# Side-chain requirements for an antibody Fv against a DUF302 protein

This site asks a binder to handle charge and grease side by side: an acidic turn and a nearby arginine lie between exposed tryptophans and a small hydrophobic loop. The target is a DUF302 domain-containing protein from Burkholderiales, and the binder is an antibody Fv. All structures and binding effects here are model predictions, and experiments might show otherwise.

Target: MSADSKEGTHDNGVVTVASTQGALATADKLEALIRARGLTLFARIDFSGDAARAGLAMPPSQLLVFGNPQAGTPLMQAVPTAALDLPLKVLAWEDADGRAWLSYNAPDYLRARHGLDAGFMKPLSGVVALVEAALKAS

Starting Fv: VH: EVKLQESGAELVKPGASVKLSCKASGYTFTDYAIDWVKQRPGQGLEWIGNIDPGNGNTNYNEKFKNKATLTVDTSSSTAYMQLSSLTSDDSAVYYCARSPPYSLPRIHDAMAFWGQGTSVTVSS VL: DIVMTQSQKFMSTSVGDRVSITCKASQNVKWSLSWYQQKPGKSPKPLIYWISIRATGVPDRFTGSRSGTDFTLTISNVQSEDLADYFCEQSYRGRYTFGAGTKLELK

Numbering is sequential along each chain. Binder residues are marked HC (heavy chain) or LC (light chain), and unmarked residues belong to the target. At the start, CDR-H3 contacts Trp93, Asp95, Arg99 and Trp101 on the strands, and both chains meet the turn at Ala96 and Asp97. Each mutant is built on and compared with the parent, the best design so far.

## 1. LC p.Trp31Ile

LC Trp31, in CDR-L1, rests against Ala57, Met58, Pro59 and Ala96, and shares a backbone hydrogen bond with Ala96. The mutant underperforms the parent in silico by a wide margin and yields no reliable binding mode. Isoleucine is hydrophobic too, but probably cannot span both target loops as the broad indole does.

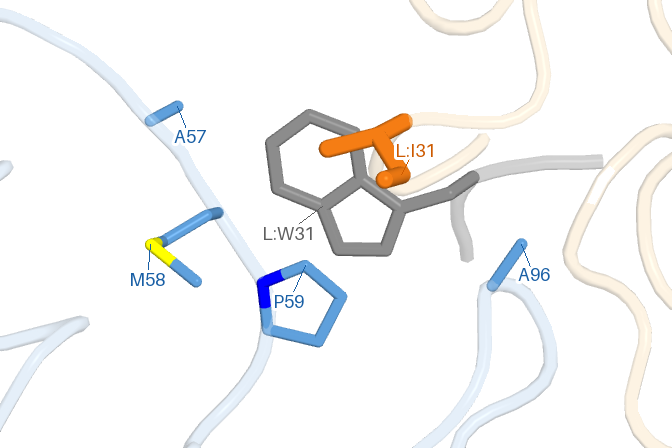
LC p.Trp31Ile beside Ala57, Met58, Pro59 and Ala96, with the old side chain gray, the new one orange and target residues blue. Each close-up shows one of several predicted models, with close polar atoms joined by dashes; the discussion ignores those that don't recur across predictions.

## 2. HC p.Pro105Lys

HC Pro105, in CDR-H3, lies against Trp93 and Trp101. With lysine here, the design severely underperforms in silico, and its placement becomes uncertain. Proline rings sit well on aromatic faces and restrain the backbone, and a flexible, charged chain likely sacrifices both advantages.

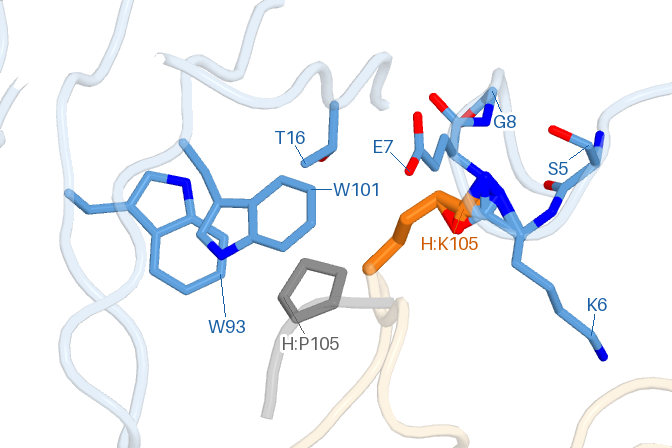
HC p.Pro105Lys with Trp93, Trp101, Thr16 and the stretch from Ser5 to Gly8.

## 3. HC p.Tyr102Ser, p.Leu104Tyr and p.Arg106Asp

HC Tyr102 and HC Leu104 hydrogen-bond to Arg99 through their backbones, and the tyrosine also leans on it. HC Arg106 contacts Asp95, forms backbone hydrogen bonds with Asp95 and Ala96, and makes a salt bridge with Asp97.

This mutant greatly underperforms in silico. No dependable complex emerges. Placing a carboxylate beside the target's aspartates is a plausible cause, though the swaps cannot be separated.

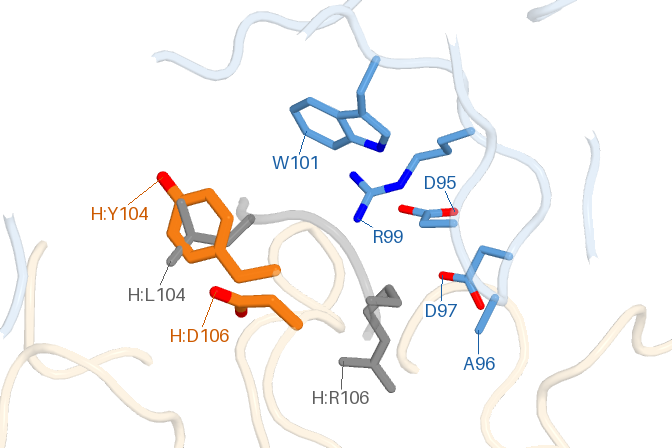
HC p.Leu104Tyr and p.Arg106Asp laid onto the parent's pose, near Asp95, Asp97, Arg99 and Trp101.

## 4. LC p.Lys30Gly

LC Lys30, in CDR-L1, lies against Asp97. The glycine mutant underperforms in silico. The new residue only grazes Ala96, and LC Ser32 loses its hydrogen bond to the Ala96 backbone, although LC Arg93 gains packing on Asp97. Removing a positive side chain and loosening the loop may both contribute.

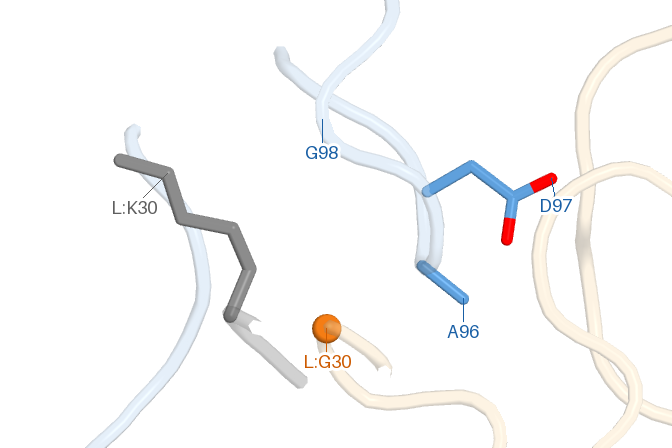
LC p.Lys30Gly next to Ala96, Asp97 and Gly98.

## 5. HC p.Arg106Phe

This swap replaces the arginine that pairs with Asp97 and bonds to Asp95 and Ala96 through its backbone. In silico, the mutant underperforms the parent. The Fv shifts, the phenyl ring only brushes Asp95, Ala96 and Arg99, and HC Ile107 comes off Trp93. A bulky, uncharged ring appears ill-suited to the acidic turn.

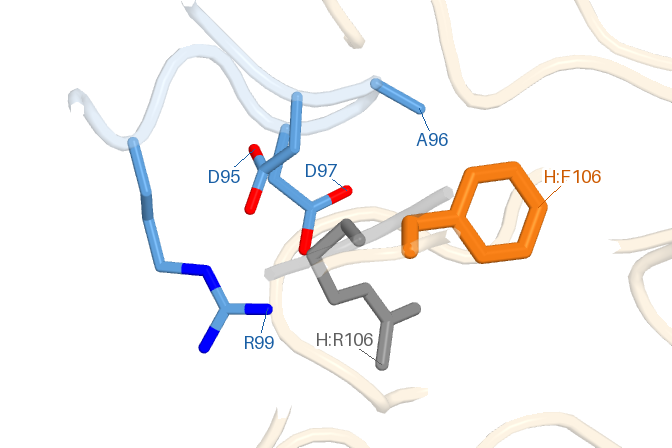
HC p.Arg106Phe among Asp95, Ala96, Asp97 and Arg99.

## 6. HC p.Tyr102Phe and p.Asp109Pro

HC Tyr102 rests on Arg99, while HC Asp109, further along CDR-H3, sits close to the like-charged Asp97. The pair outperforms the parent in silico, and both swaps are carried forward.

HC Phe102 keeps the packing and backbone bond to Arg99, and HC Pro109 settles against Ala96. LC Arg93 gains packing on Asp97, while HC Arg106 loses its packing on Asp95. Relief of charge repulsion is a likely explanation, but neither swap is tested alone.

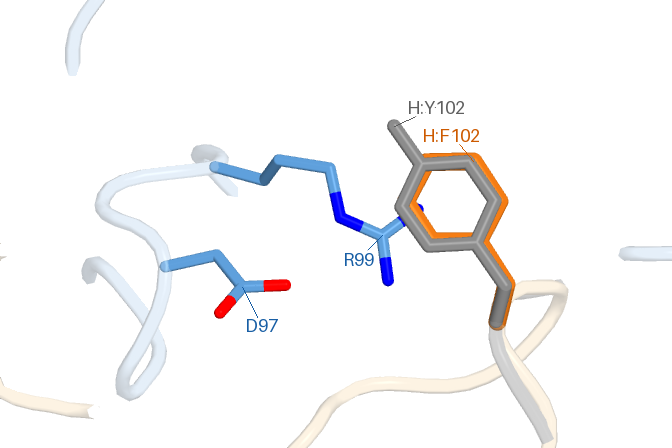
HC p.Tyr102Phe near Asp97 and Arg99, with the old binder laid onto the new pose.

## 7. HC p.Ser103Thr and p.Arg106Ala with LC p.Trp50Tyr

In the new parent, HC Ser103 touches Lys6, HC Arg106 pairs with Asp97, and LC Trp50 of CDR-L2 covers Pro59, Asp95 and Ala96. Together, the swaps underperform in silico.

HC Ala106 retains the backbone bonds but cannot form the salt bridge. HC Thr103 has no lasting contact, LC Tyr50 misses Asp95, and HC Pro109 leaves Ala96, though HC Leu104 reaches Ser5. The missing charge may matter, but it is one loss among several.

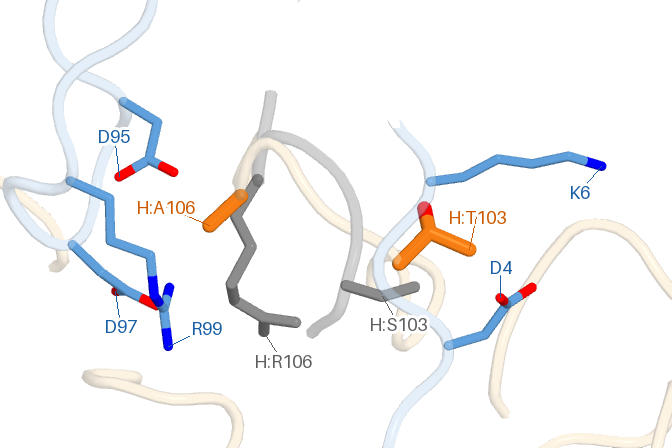
HC p.Arg106Ala and p.Ser103Thr with Asp4, Lys6, Asp95, Asp97 and Arg99.

## 8. HC p.Leu104Phe and p.Arg106Lys with LC p.Tyr92Phe

HC Leu104 bonds to Arg99 through its backbone, HC Arg106 supplies the salt bridge, and LC Tyr92 of CDR-L3 rests on Asp97. The mutant roughly matches the parent in silico and is not adopted.

All these interactions survive, with HC Lys106 now pairing with Asp97, although HC Phe102 stops packing on Arg99. This suggests that either long, positive side chain can serve, and that the hydroxyl of LC Tyr92 is dispensable.

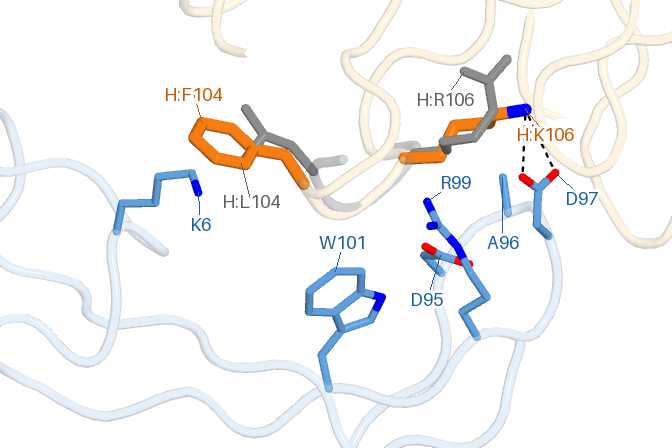
HC p.Arg106Lys and p.Leu104Phe with Lys6, the Asp95–Asp97 segment, Arg99 and Trp101.

## 9. LC p.Ser32Thr

LC Ser32, in CDR-L1, hydrogen-bonds to Asp97 and to the backbone of Ala96. Threonine outperforms it in silico, and this mutant becomes the parent.

The pose shifts, and LC Thr32 packs against both residues in place of those hydrogen bonds, while LC Arg93 gives up its packing on Asp97. The added methyl group may fit the turn more snugly, outweighing the lost polar contacts.

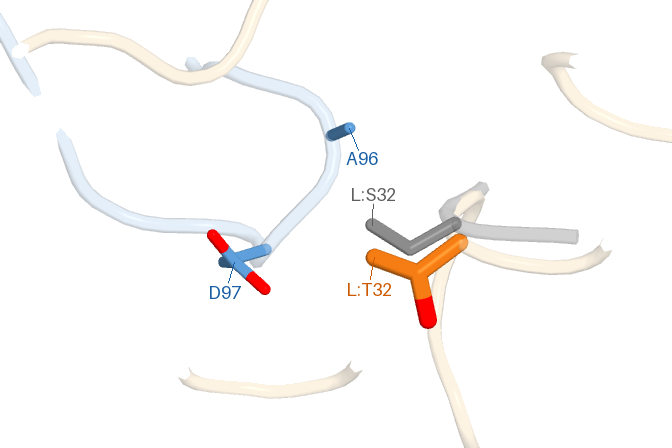
LC p.Ser32Thr beside Ala96 and Asp97.

## 10. HC p.Leu104Arg, p.Ala110Val and p.Met111Leu

HC Leu104 now touches Lys6 as well as bonding to Arg99, whereas HC Ala110 and HC Met111, later in CDR-H3, make no persistent target contact. In silico, this combination outperforms the parent, so all three swaps are kept.

HC Arg104 preserves those contacts and extends to Glu7, while LC Trp50 loses touch with Asp95. The other two new residues stay clear of the target. A positive chain near Glu7 may help, as may indirect support of the loop, and the credit cannot be divided.

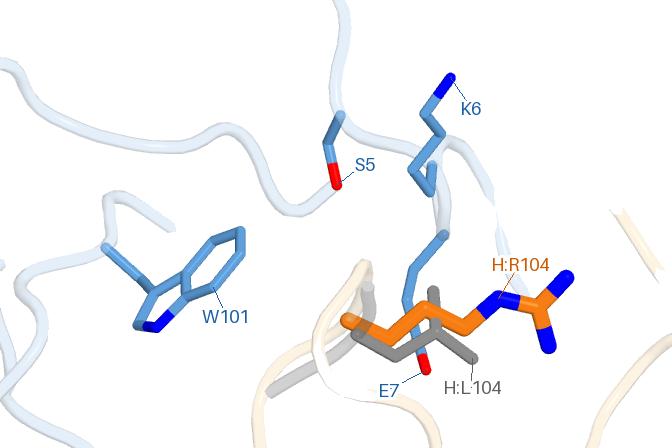
HC p.Leu104Arg with Ser5, Lys6, Glu7 and Trp101.

## 11. HC p.His108Arg

HC His108, in CDR-H3, has no stable contact with the target. The arginine mutant performs about level with the parent in silico, and histidine stays.

HC Arg108 hydrogen-bonds to the Ser2 backbone and touches Ala3, and HC Tyr32 gains a bond to the Ser5 backbone. These additions bring no clear benefit, perhaps because the target's N-terminal end is mobile.

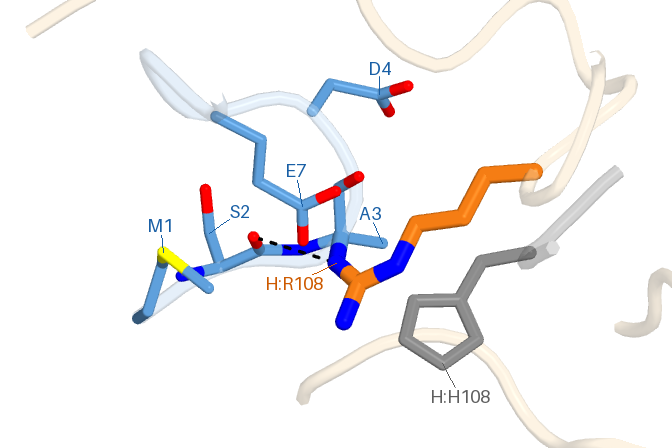
HC p.His108Arg near Met1, Ser2, Ala3, Asp4 and Glu7.

## 12. HC p.Pro105Lys and p.Arg106Thr with LC p.Thr32Ile

HC Pro105 contacts Glu7, Trp93 and Trp101, HC Arg106 pairs with Asp97, and LC Thr32 fits against Ala96 and Asp97. The mutant badly underperforms in silico, with no credible docking arrangement. The proline swap alone had a similar effect earlier, so this result says little about the other two.

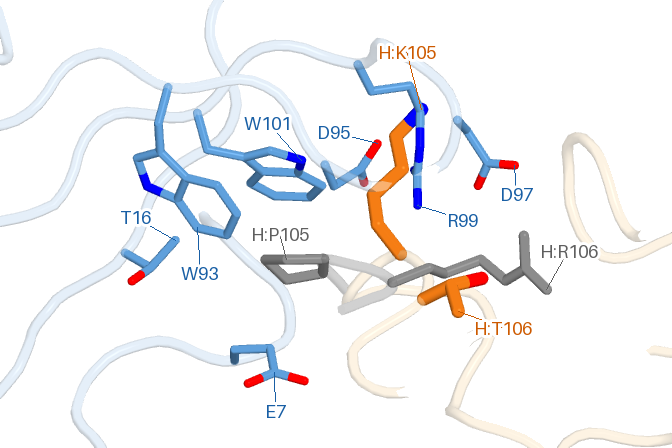
HC p.Pro105Lys and p.Arg106Thr laid onto the parent's pose, with Glu7, Trp93, Asp95, Asp97 and Trp101.

## 13. HC p.Arg104Asn with LC p.Lys30Glu and p.Gly94Ser

HC Arg104 contacts Lys6, Glu7 and Arg99. LC Lys30 rests on Asp97, which LC Gly94 of CDR-L3 only skims. In silico, the design heavily underperforms and cannot be placed with confidence. Glutamate beside Asp97 probably introduces repulsion, though the shorter HC residue or the loss of glycine's flexibility could also contribute.

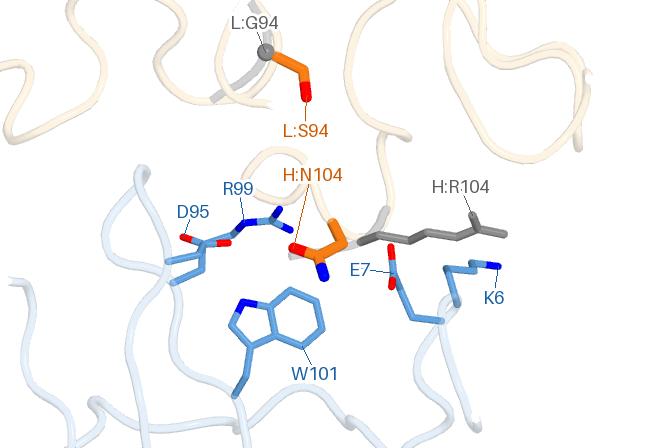
HC p.Arg104Asn and LC p.Gly94Ser laid onto the parent's pose, with Lys6, Glu7, Asp95, Arg99 and Trp101.

## 14. HC p.Arg104Asn and p.Arg106Tyr with LC p.Gly94Asp

The two HC arginines reach Glu7 and Asp97 respectively, and LC Gly94 lies at the edge of Asp97. The resulting Fv underperforms by a large margin in silico, and its position is unresolved. Removing two positive charges while adding a negative one plausibly works against this acidic surface.

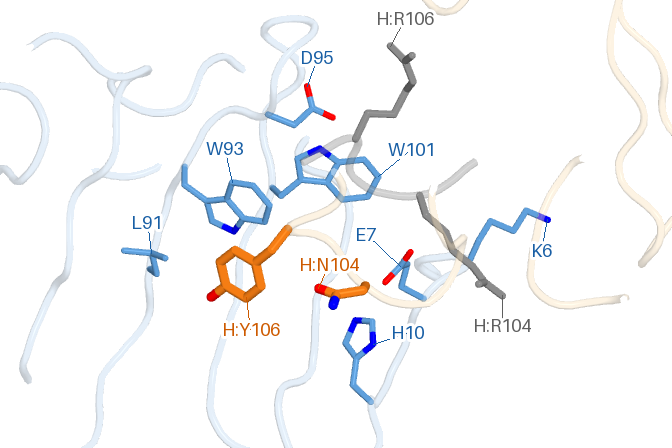
HC p.Arg106Tyr and p.Arg104Asn laid onto the parent's pose, near Lys6, Glu7, Trp93, Asp95 and Trp101.

## 15. HC p.Ser103Asn and p.Arg106Gly with LC p.Tyr92Phe

HC Ser103 lightly touches Trp101, HC Arg106 grips the acidic turn, and LC Tyr92 lies on Asp97. This set sharply underperforms the parent in silico.

The Fv moves, leaving HC Gly106 only glancing off Trp93 and Asp95, and HC Asn103 off Ser5. HC Phe102 and HC Arg104 lose their hold on Arg99, while LC Phe92 stays on Asp97. Glycine may both remove the charge and slacken CDR-H3, although its effect is not isolated.

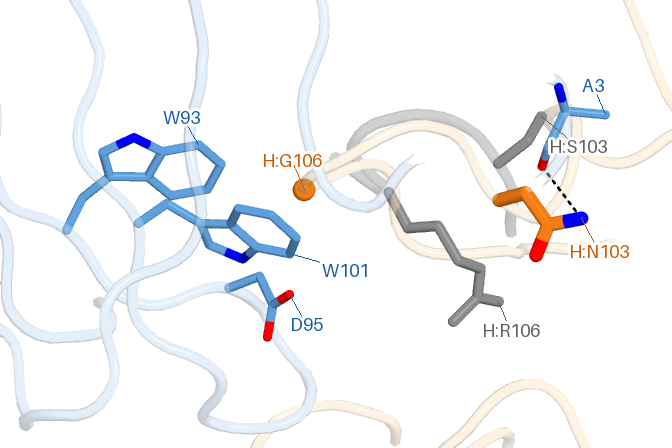
HC p.Arg106Gly and p.Ser103Asn with Ala3, Trp93, Asp95 and Trp101, the old binder laid onto the new pose.

## 16. HC p.Phe102Arg with LC p.Trp31Tyr and p.Ser91Arg

HC Phe102 lies on Arg99, LC Trp31 spans the Ala57–Pro59 loop and Ala96, and LC Ser91 of CDR-L3 brushes Asp97. The mutant underperforms drastically in silico.

In a shifted pose, LC Arg91 forms a salt bridge with Asp97, LC Lys30 forms one with Glu94, and LC Arg93 makes a backbone-to-backbone bond with Asp97. However, LC Tyr31 slides onto Met58, Pro59 and Pro60, and HC Arg102 keeps only its backbone bond to the like-charged Arg99. HC Pro109 leaves Ala96, and LC Lys30 and LC Tyr92 leave Asp97. The new salt bridges apparently cannot offset the lost packing.

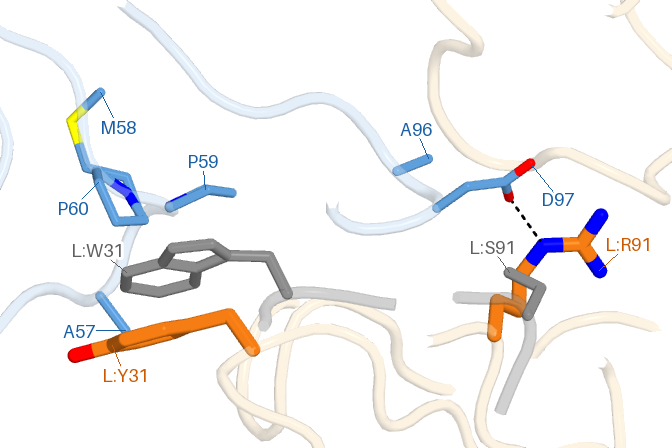
LC p.Trp31Tyr and p.Ser91Arg with the Ala57–Pro60 loop, Ala96 and Asp97, the old binder laid onto the new pose.

## 17. HC p.Phe102Ile and p.Pro105Ala with LC p.Tyr92Gly

These positions present rings to the target: HC Phe102 to Arg99, HC Pro105 to Glu7 and both tryptophans, and LC Tyr92 to Asp97. In silico, the mutant underperforms by far, and no trustworthy binding mode remains. Losing so much packing surface and rigidity at once is the likely cause.

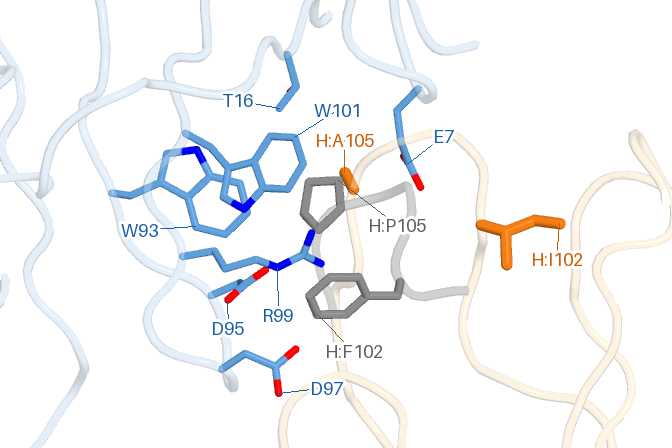
HC p.Pro105Ala and p.Phe102Ile laid onto the parent's pose, with Glu7, Trp93, Asp97, Arg99 and Trp101.

## The best design and what the target wants

Mutant 10 is the best overall. It far outperforms the starting Fv in silico and has a confidently predicted interface. It carries HC p.Tyr102Phe, p.Leu104Arg, p.Asp109Pro, p.Ala110Val and p.Met111Leu, together with LC p.Ser32Thr.

Final Fv: VH: EVKLQESGAELVKPGASVKLSCKASGYTFTDYAIDWVKQRPGQGLEWIGNIDPGNGNTNYNEKFKNKATLTVDTSSSTAYMQLSSLTSDDSAVYYCARSPPFSRPRIHPVLAFWGQGTSVTVSS VL: DIVMTQSQKFMSTSVGDRVSITCKASQNVKWTLSWYQQKPGKSPKPLIYWISIRATGVPDRFTGSRSGTDFTLTISNVQSEDLADYFCEQSYRGRYTFGAGTKLELK

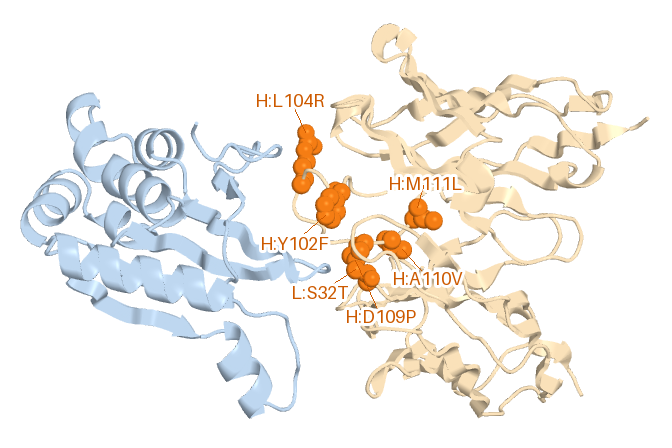
The whole final complex, with the target pale blue, the binder pale orange and side chains that differ from the start as orange spheres.

The predictions favor a binder that surrounds the Ala96–Asp97 turn and packs against the hydrophobic patches on either side. Single swaps support LC Trp31 across Ala57–Pro59 and Ala96, HC Pro105 on Trp93 and Trp101, and LC Lys30 and LC Thr32 at the turn. HC position 106 is best filled by arginine, or apparently lysine, pairing with Asp97 while its backbone bonds to Asp95 and Ala96.

With less direct evidence, they favor aromatic rings at HC 102 against Arg99, LC 92 against Asp97 and LC 50 against Pro59 and Ala96. The same holds for proline at HC 109 and arginine at HC 104, near Glu7. HC Ile107 on Trp93 and the backbone bond from LC Arg93 to Asp97 complete the modelled interface, though neither residue is varied.

The predictions argue against acidic side chains near Asp97, uncharged residues at HC 106, and replacing LC Trp31 or HC Pro105. Extra contacts with the target's N-terminus bring no clear predicted gain, and new salt bridges appear a poor trade for established packing.